Shaping a nanobody interface against an AlpA family protein

The target was an AlpA family phage regulatory protein, with this sequence: MTQSHSQSKKLIPGTEVTSIVGFGRTKLNLLVKAGKFPQPIRFSQNFIRWDLEEVEAWIEEQKATRV

The binder was a nanobody, which began as: QVQLQESGGGLVQPGGSLRLSCAASGFTVNDNMMYWVRQAPEKGLEWVSTILRGSNKAYYKDSVKGRFTVSRDNAKNTLYLQMNSLKPEDAAQYYCAKNKGAGPYLLKSVDGLDYRGQGTQVTVSS

A model of the two together, with the target as the first chain:
Amino acid sequence: MTQSHSQSKKLIPGTEVTSIVGFGRTKLNLLVKAGKFPQPIRFSQNFIRWDLEEVEAWIEEQKATRV
Amino acid sequence: QVQLQESGGGLVQPGGSLRLSCAASGFTVNDNMMYWVRQAPEKGLEWVSTILRGSNKAYYKDSVKGRFTVSRDNAKNTLYLQMNSLKPEDAAQYYCAKNKGAGPYLLKSVDGLDYRGQGTQVTVSS
């Protein structure tokens, strides 16, 4: 039996974001502050996550708009 | 000057289909993230879908996923929303929208959408 692969929403920490995008936390923080990267979801002061789907969409848009 | 004009709304029975159009001028649709949003009476503006610039990749509110499809025709500089299996909860004024491009990256949000048209009404009879 094979079920359709359903895409679950996944919230990921900044360490996983940096691994996926291939740049470090300093660059990530600068892009977020500049409004050039998906905004994180803050659950509390020390608990910040990103929506994986938004990070993946950002990557796709970078690929589509490169010179 | 940026202009957006929605059309294609109307009255439809539950389960029916409509295709909305968004004619754009003053900018190139394919060079912009484009959004569909809607507003039911006495409700706030609600995000429906987003299509990425330069790409066919699109994202949808969960309640419309699988029923709605956003697309564009670059030759006509026009954005579309194909709505199938319509439900009474889909009844709303529908708008296409874009931001100015200088604000925060917002994939699934109504915030920062600086331009939208007058909208087109979708009514689903029960």

The site on the target combined a helical face, carrying E53, E54, A57, W58, E60, E61, A64 and T65, with a neighbouring loop from G35 to P40. Numbering here runs sequentially along each chain and follows no antibody scheme. All structures and changes in binding were computed by a model, and none was measured. Each candidate was made from, and compared with, the best design so far, called the parent.

The first candidate changed R to K at position 53, in the binder's CDR2. The arginine lay against target E61 and T65 and formed a salt bridge with E61. The substitution was predicted to be harmless, but brought no gain and was not kept. Lysine touched both residues and made a backbone hydrogen bond with E61 without the salt bridge, suggesting that this charge pair was dispensable.

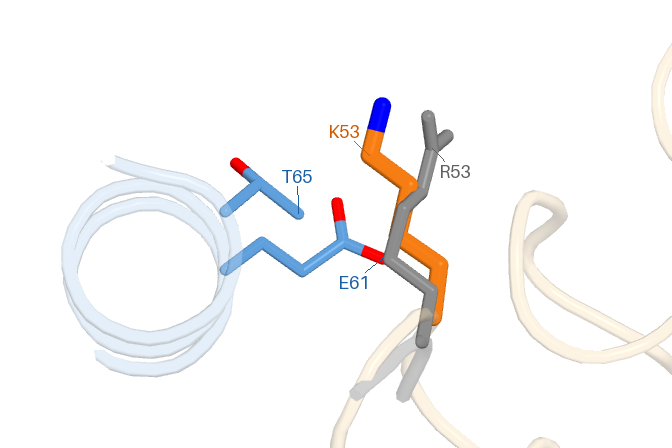
R to K at binder position 53, with the old side chain gray, the new one orange, and target E61 and T65 blue. Dashes in these pictures mark polar contacts in a single prediction; the text counts only contacts that most of the models share.

Two CDR3 substitutions came together next, G to Y at position 103 and L to R at position 106. The glycine only grazed target G35, and the leucine had no lasting contact with the target. The pair was predicted to be helpful, and this candidate became the parent. Y103 still only grazed G35, but R106 rested against target Q39, and binder L107 gained contact with target E53. A positive side chain plausibly suited this acidic site, although the gain could not be assigned to either substitution alone.

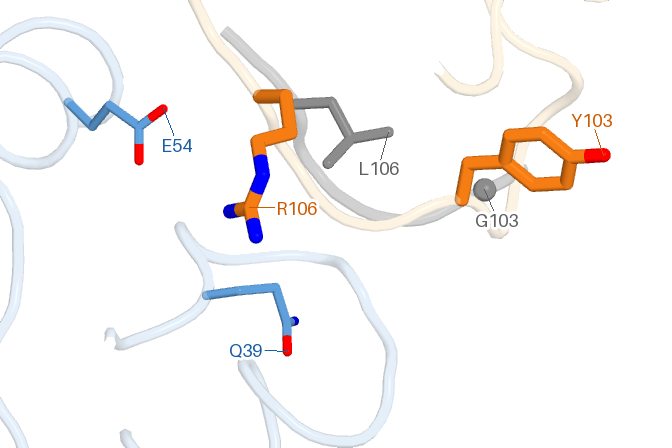
G to Y at position 103 and L to R at position 106, with target Q39 and E54.

R to H at position 53 replaced the arginine that touched target T65 and paired with E61. The model predicted this to be harmful, so the parent stayed. Histidine preserved the packing and the backbone hydrogen bond to E61, but lost the salt bridge. Since lysine had also lacked that bridge, the difference may have lain in histidine's shorter reach or its mostly neutral charge.

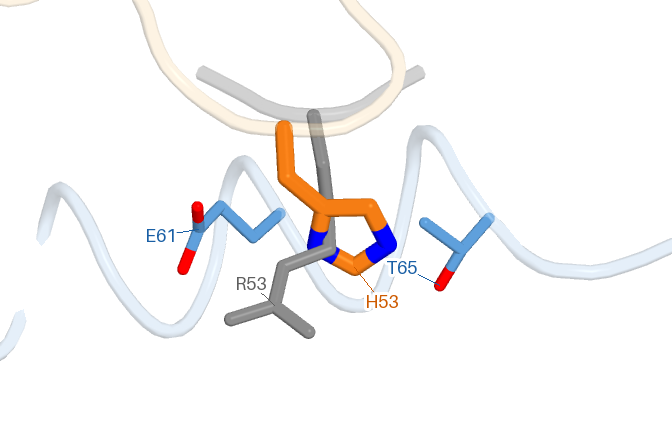
R to H at position 53, with target E61 and T65.

Another CDR2 candidate combined L to W at position 52 with S to V at position 55. The leucine sat on target A57 and E61, while the serine just brushed A64. Together they were predicted to be harmful and were dropped. Tryptophan spread over target P38, E54, A57, W58 and E61, hydrogen bonding to E61, which valine also touched. However, the binder shifted, and its R53 and Y59 lost contacts along the helix. The added bulk may have displaced neighbours that were already well placed.

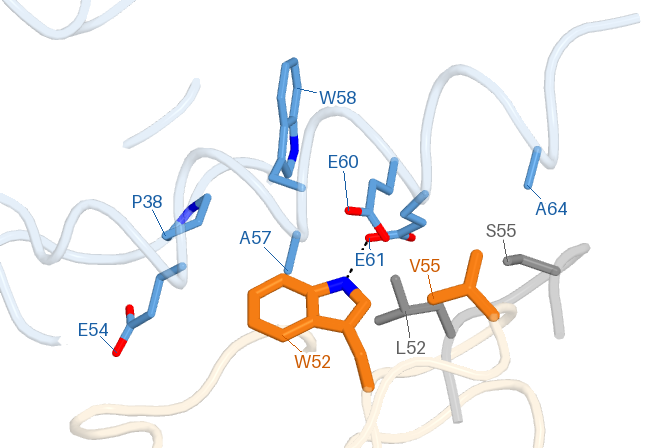
L to W at position 52 and S to V at position 55, with target P38, E54, A57, W58, E60, E61 and A64.

In CDR3, P to F at position 104 replaced a proline that leaned on target Q39. It was predicted to be harmless, leaving the parent in place. Phenylalanine leaned on the same glutamine, so the larger ring apparently found nothing extra in this setting.

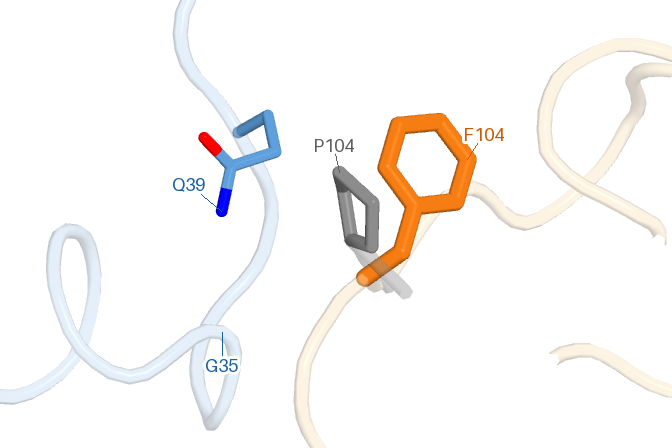
P to F at position 104, with target G35 and Q39.

Y to V at position 103 exchanged the tyrosine skimming target G35 for a small, branched side chain. This was predicted to be harmful, and tyrosine remained. Valine skimmed G35 too, while binder Y105 gained a backbone hydrogen bond with G35 and stopped packing against target E61. The contacts at position 103 itself did not explain the result; an effect on the shape of CDR3 was possible.

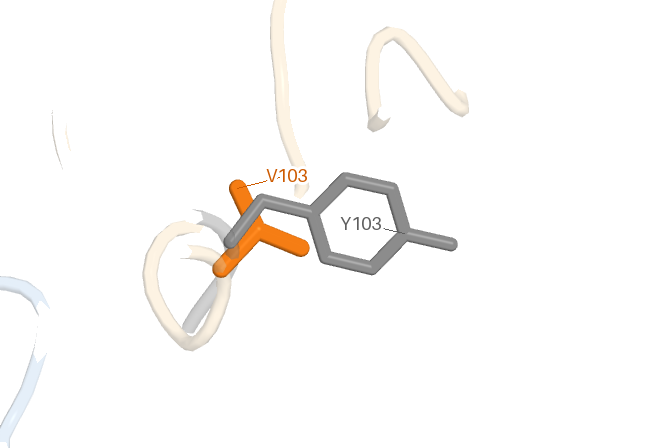
Y to V at position 103, with no target residue near enough to draw.

In CDR1, M to R at position 33 replaced a methionine that scarcely reached target E61. Predicted to be helpful, the substitution was carried forward. R33 formed a salt bridge with E61, while binder R53 gave up its own and binder Y105 lost hydrogen bonds to E61 and the backbone of target W58. Position 33 was probably a better place from which to meet that glutamate's charge.

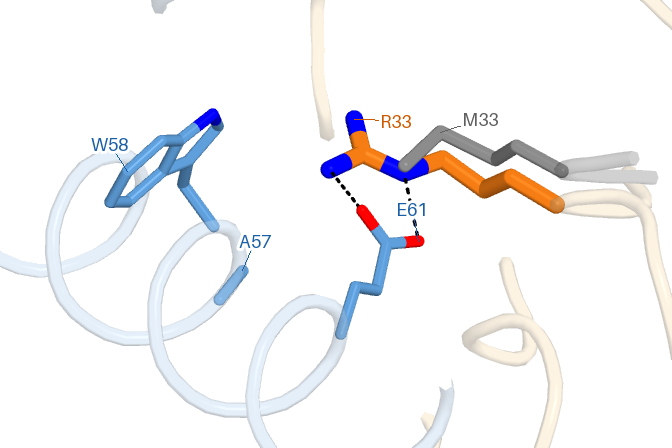
M to R at position 33, with target A57, W58 and E61.

The next candidate changed K to Y at position 108, where the CDR3 lysine formed a salt bridge with target E53. It came out as harmful in the prediction and was set aside. Tyrosine hydrogen bonded to E53 and touched target K9, but these neutral contacts apparently did not make up for the lost charge pair.

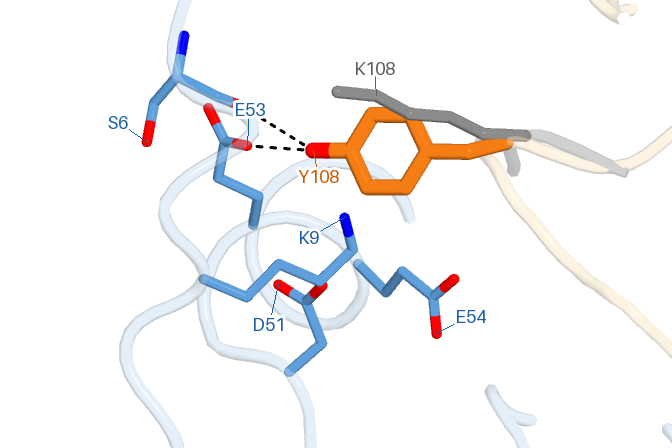
K to Y at position 108, with target S6, K9, D51, E53 and E54.

Next door, L to K at position 107 replaced a leucine that nestled against target E53, E54 and A57 and made a backbone hydrogen bond with E54. This was predicted to be very harmful, and leucine stayed. The model could not place the binder reliably, so no new contacts could be read. Despite the nearby negative charges, this spot probably needed a nonpolar group to cover the alanine and the carbon stems of the glutamates.

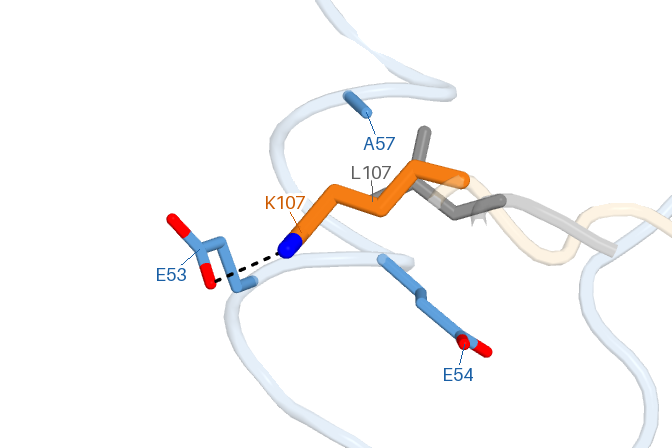
L to K at position 107, with target E53, E54 and A57.

Back in CDR2, G to L at position 54 added a side chain where glycine had hardly met target A64. The change was predicted to be harmless and was not adopted. Leucine lay on target A64 and T65, but contact at this edge of the site seemed to be worth little.

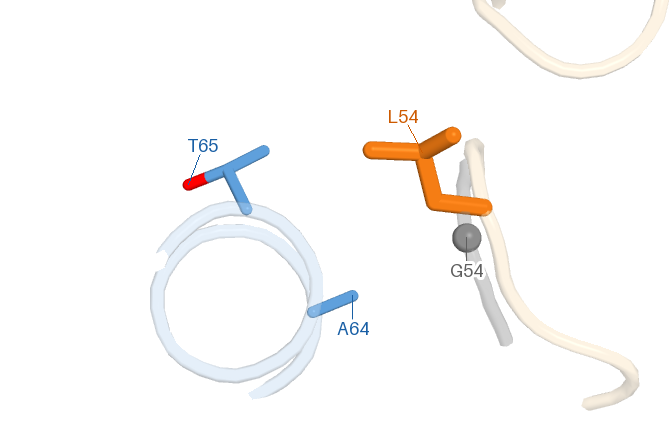
G to L at position 54, with target A64 and T65.

R to I at position 106 removed an arginine that, in this parent, touched target Q39 and E54, hydrogen bonded to the Q39 backbone and formed a salt bridge with E54. The predicted effect was harmful, so arginine was retained. Isoleucine found no stable partner, the binder shifted, and its L107 lost contact with target E53 and the backbone hydrogen bond with E54. Arginine's length and charge likely let it link the target's loop and helix.

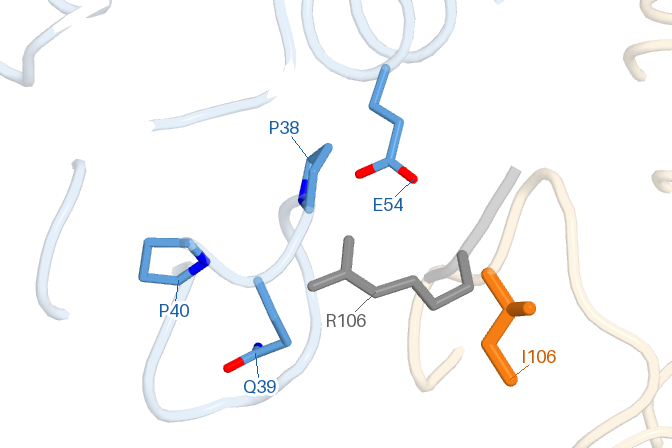
R to I at position 106, with target P38, Q39, P40 and E54.

P to F at position 104 then came up again, now in the parent carrying R33, with the proline still against target Q39. It was predicted to be helpful and gave the new parent. Phenylalanine settled on target G35. Elsewhere, binder Y103 gained a backbone hydrogen bond with target Q39, and binder R33 and S55 packed against target E61 and E60, respectively. Only position 33 distinguished this parent from the one in the earlier attempt, so the ring's benefit appeared to depend on how R33 had rearranged the interface.

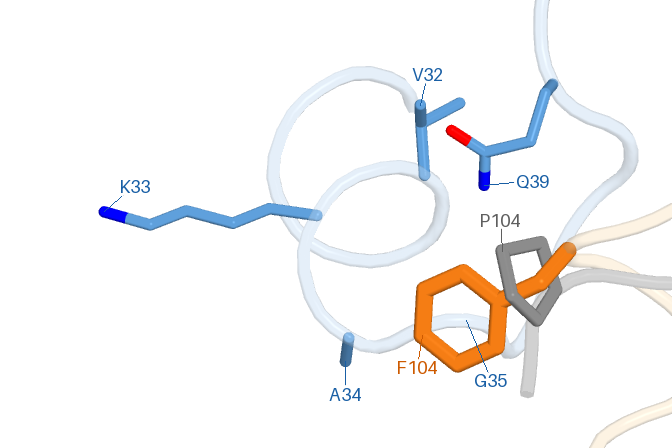
P to F at position 104, with target V32, K33, A34, G35 and Q39.

L to F at position 107 put an aromatic ring in place of the leucine on target E53, E54 and A57. The model predicted it to be strongly harmful, and it was discarded. Phenylalanine touched the same residues but lacked the backbone hydrogen bond with E54, and binder Y103 lost contacts with target P38, Q39 and E61. Being nonpolar was evidently not enough, and the broad ring may have pushed CDR3 out of position.

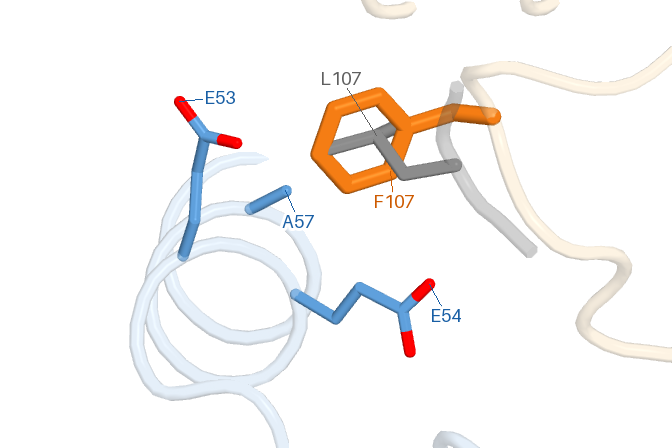
L to F at position 107, with target E53, E54 and A57.

Another candidate joined R to K at position 33 with K to H at position 57, in CDR2. The arginine lay along target E61 in a salt bridge, and the lysine made only glancing contact with target E60. The combination was predicted to be very harmful, and the parent stood. Binder K33 kept the salt bridge without the packing, H57 met E60, and binder S55 lost its hydrogen bond and packing with E60. Either the loss of arginine's flat, charged group or crowding around E60 could have been responsible.

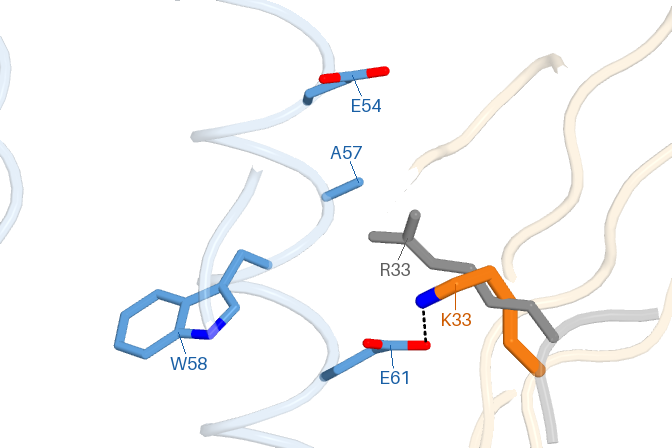
R to K at position 33, with target E54, A57, W58 and E61.

F to G at position 104 took away the ring resting on target G35. This was predicted to be harmful and was not kept. Glycine made no consistent contact, and binder S55, Y59 and Y103 lost packing against target E60, A57 and G35, respectively. Both the missing ring and a more flexible loop may have contributed.

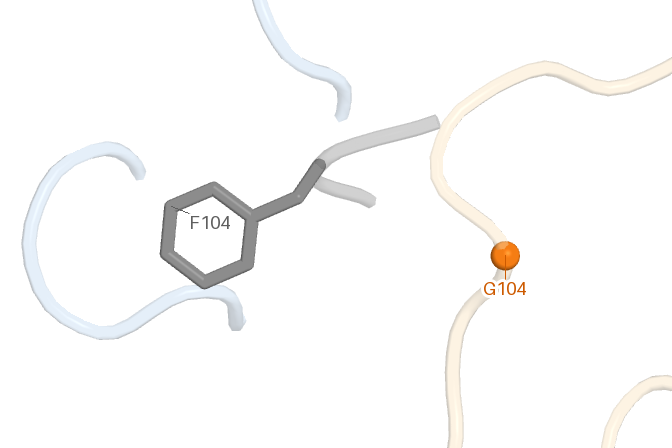
F to G at position 104, with the old binder laid onto the new pose and no target residue near enough to draw.

L to Y at position 107 again replaced the leucine covering target E53, E54 and A57. It was predicted to be severely harmful, so leucine remained. Tyrosine touched E54 and A57 and hydrogen bonded to target E61, but lost the E53 contact and the backbone bond with E54. The binder moved, and its Y103 came away from target F37 and P38. As with phenylalanine, the ring was probably too large for this spot.

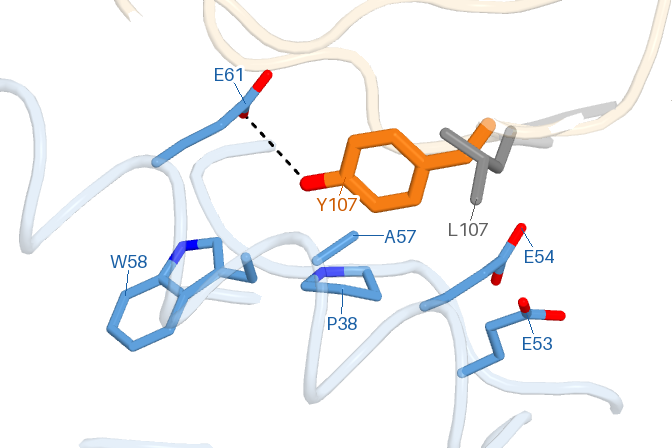
L to Y at position 107, with target P38, E53, E54, A57, W58 and E61.

The best design overall carried M to R at position 33, G to Y at position 103, P to F at position 104 and L to R at position 106. Its interface was modelled with confidence, and it was predicted to bind far better than the starting design.

Its sequence was: QVQLQESGGGLVQPGGSLRLSCAASGFTVNDNRMYWVRQAPEKGLEWVSTILRGSNKAYYKDSVKGRFTVSRDNAKNTLYLQMNSLKPEDAAQYYCAKNKGAYFYRLKSVDGLDYRGQGTQVTVSS

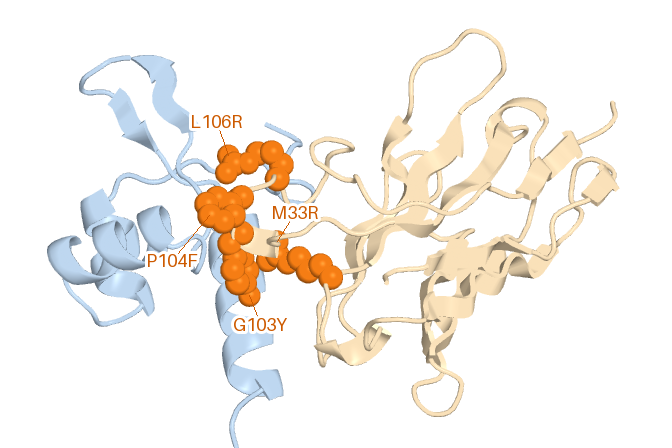
The final complex, with the target pale blue, the binder pale orange, and side chains that differ from the start as orange spheres.

The predictions favored a binder that met the target's acidic helix with well-placed positive charges: arginine at position 33 for E61, arginine at 106 for E54, and lysine at 108 for E53. At binder position 53, either arginine or lysine served. Among these charges they favored leucine at 107, with binder L52 and Y59 also covering target A57, and binder S55 hydrogen bonding to target E60. Against the target's loop they favored aromatic rings. Binder F104 lay on G35 once R33 was present, and binder Y103 ended up spanning target G35 to P38 and W58, with hydrogen bonds to Q39, E61 and Q62.

The predictions argued most clearly against lysine or an aromatic ring at binder position 107. They also disfavored the neutral replacements tried at 53, 106 and 108, small side chains at 103 and 104, the bulkier pairing of W52 with V55, and, strongly, K33 together with H57.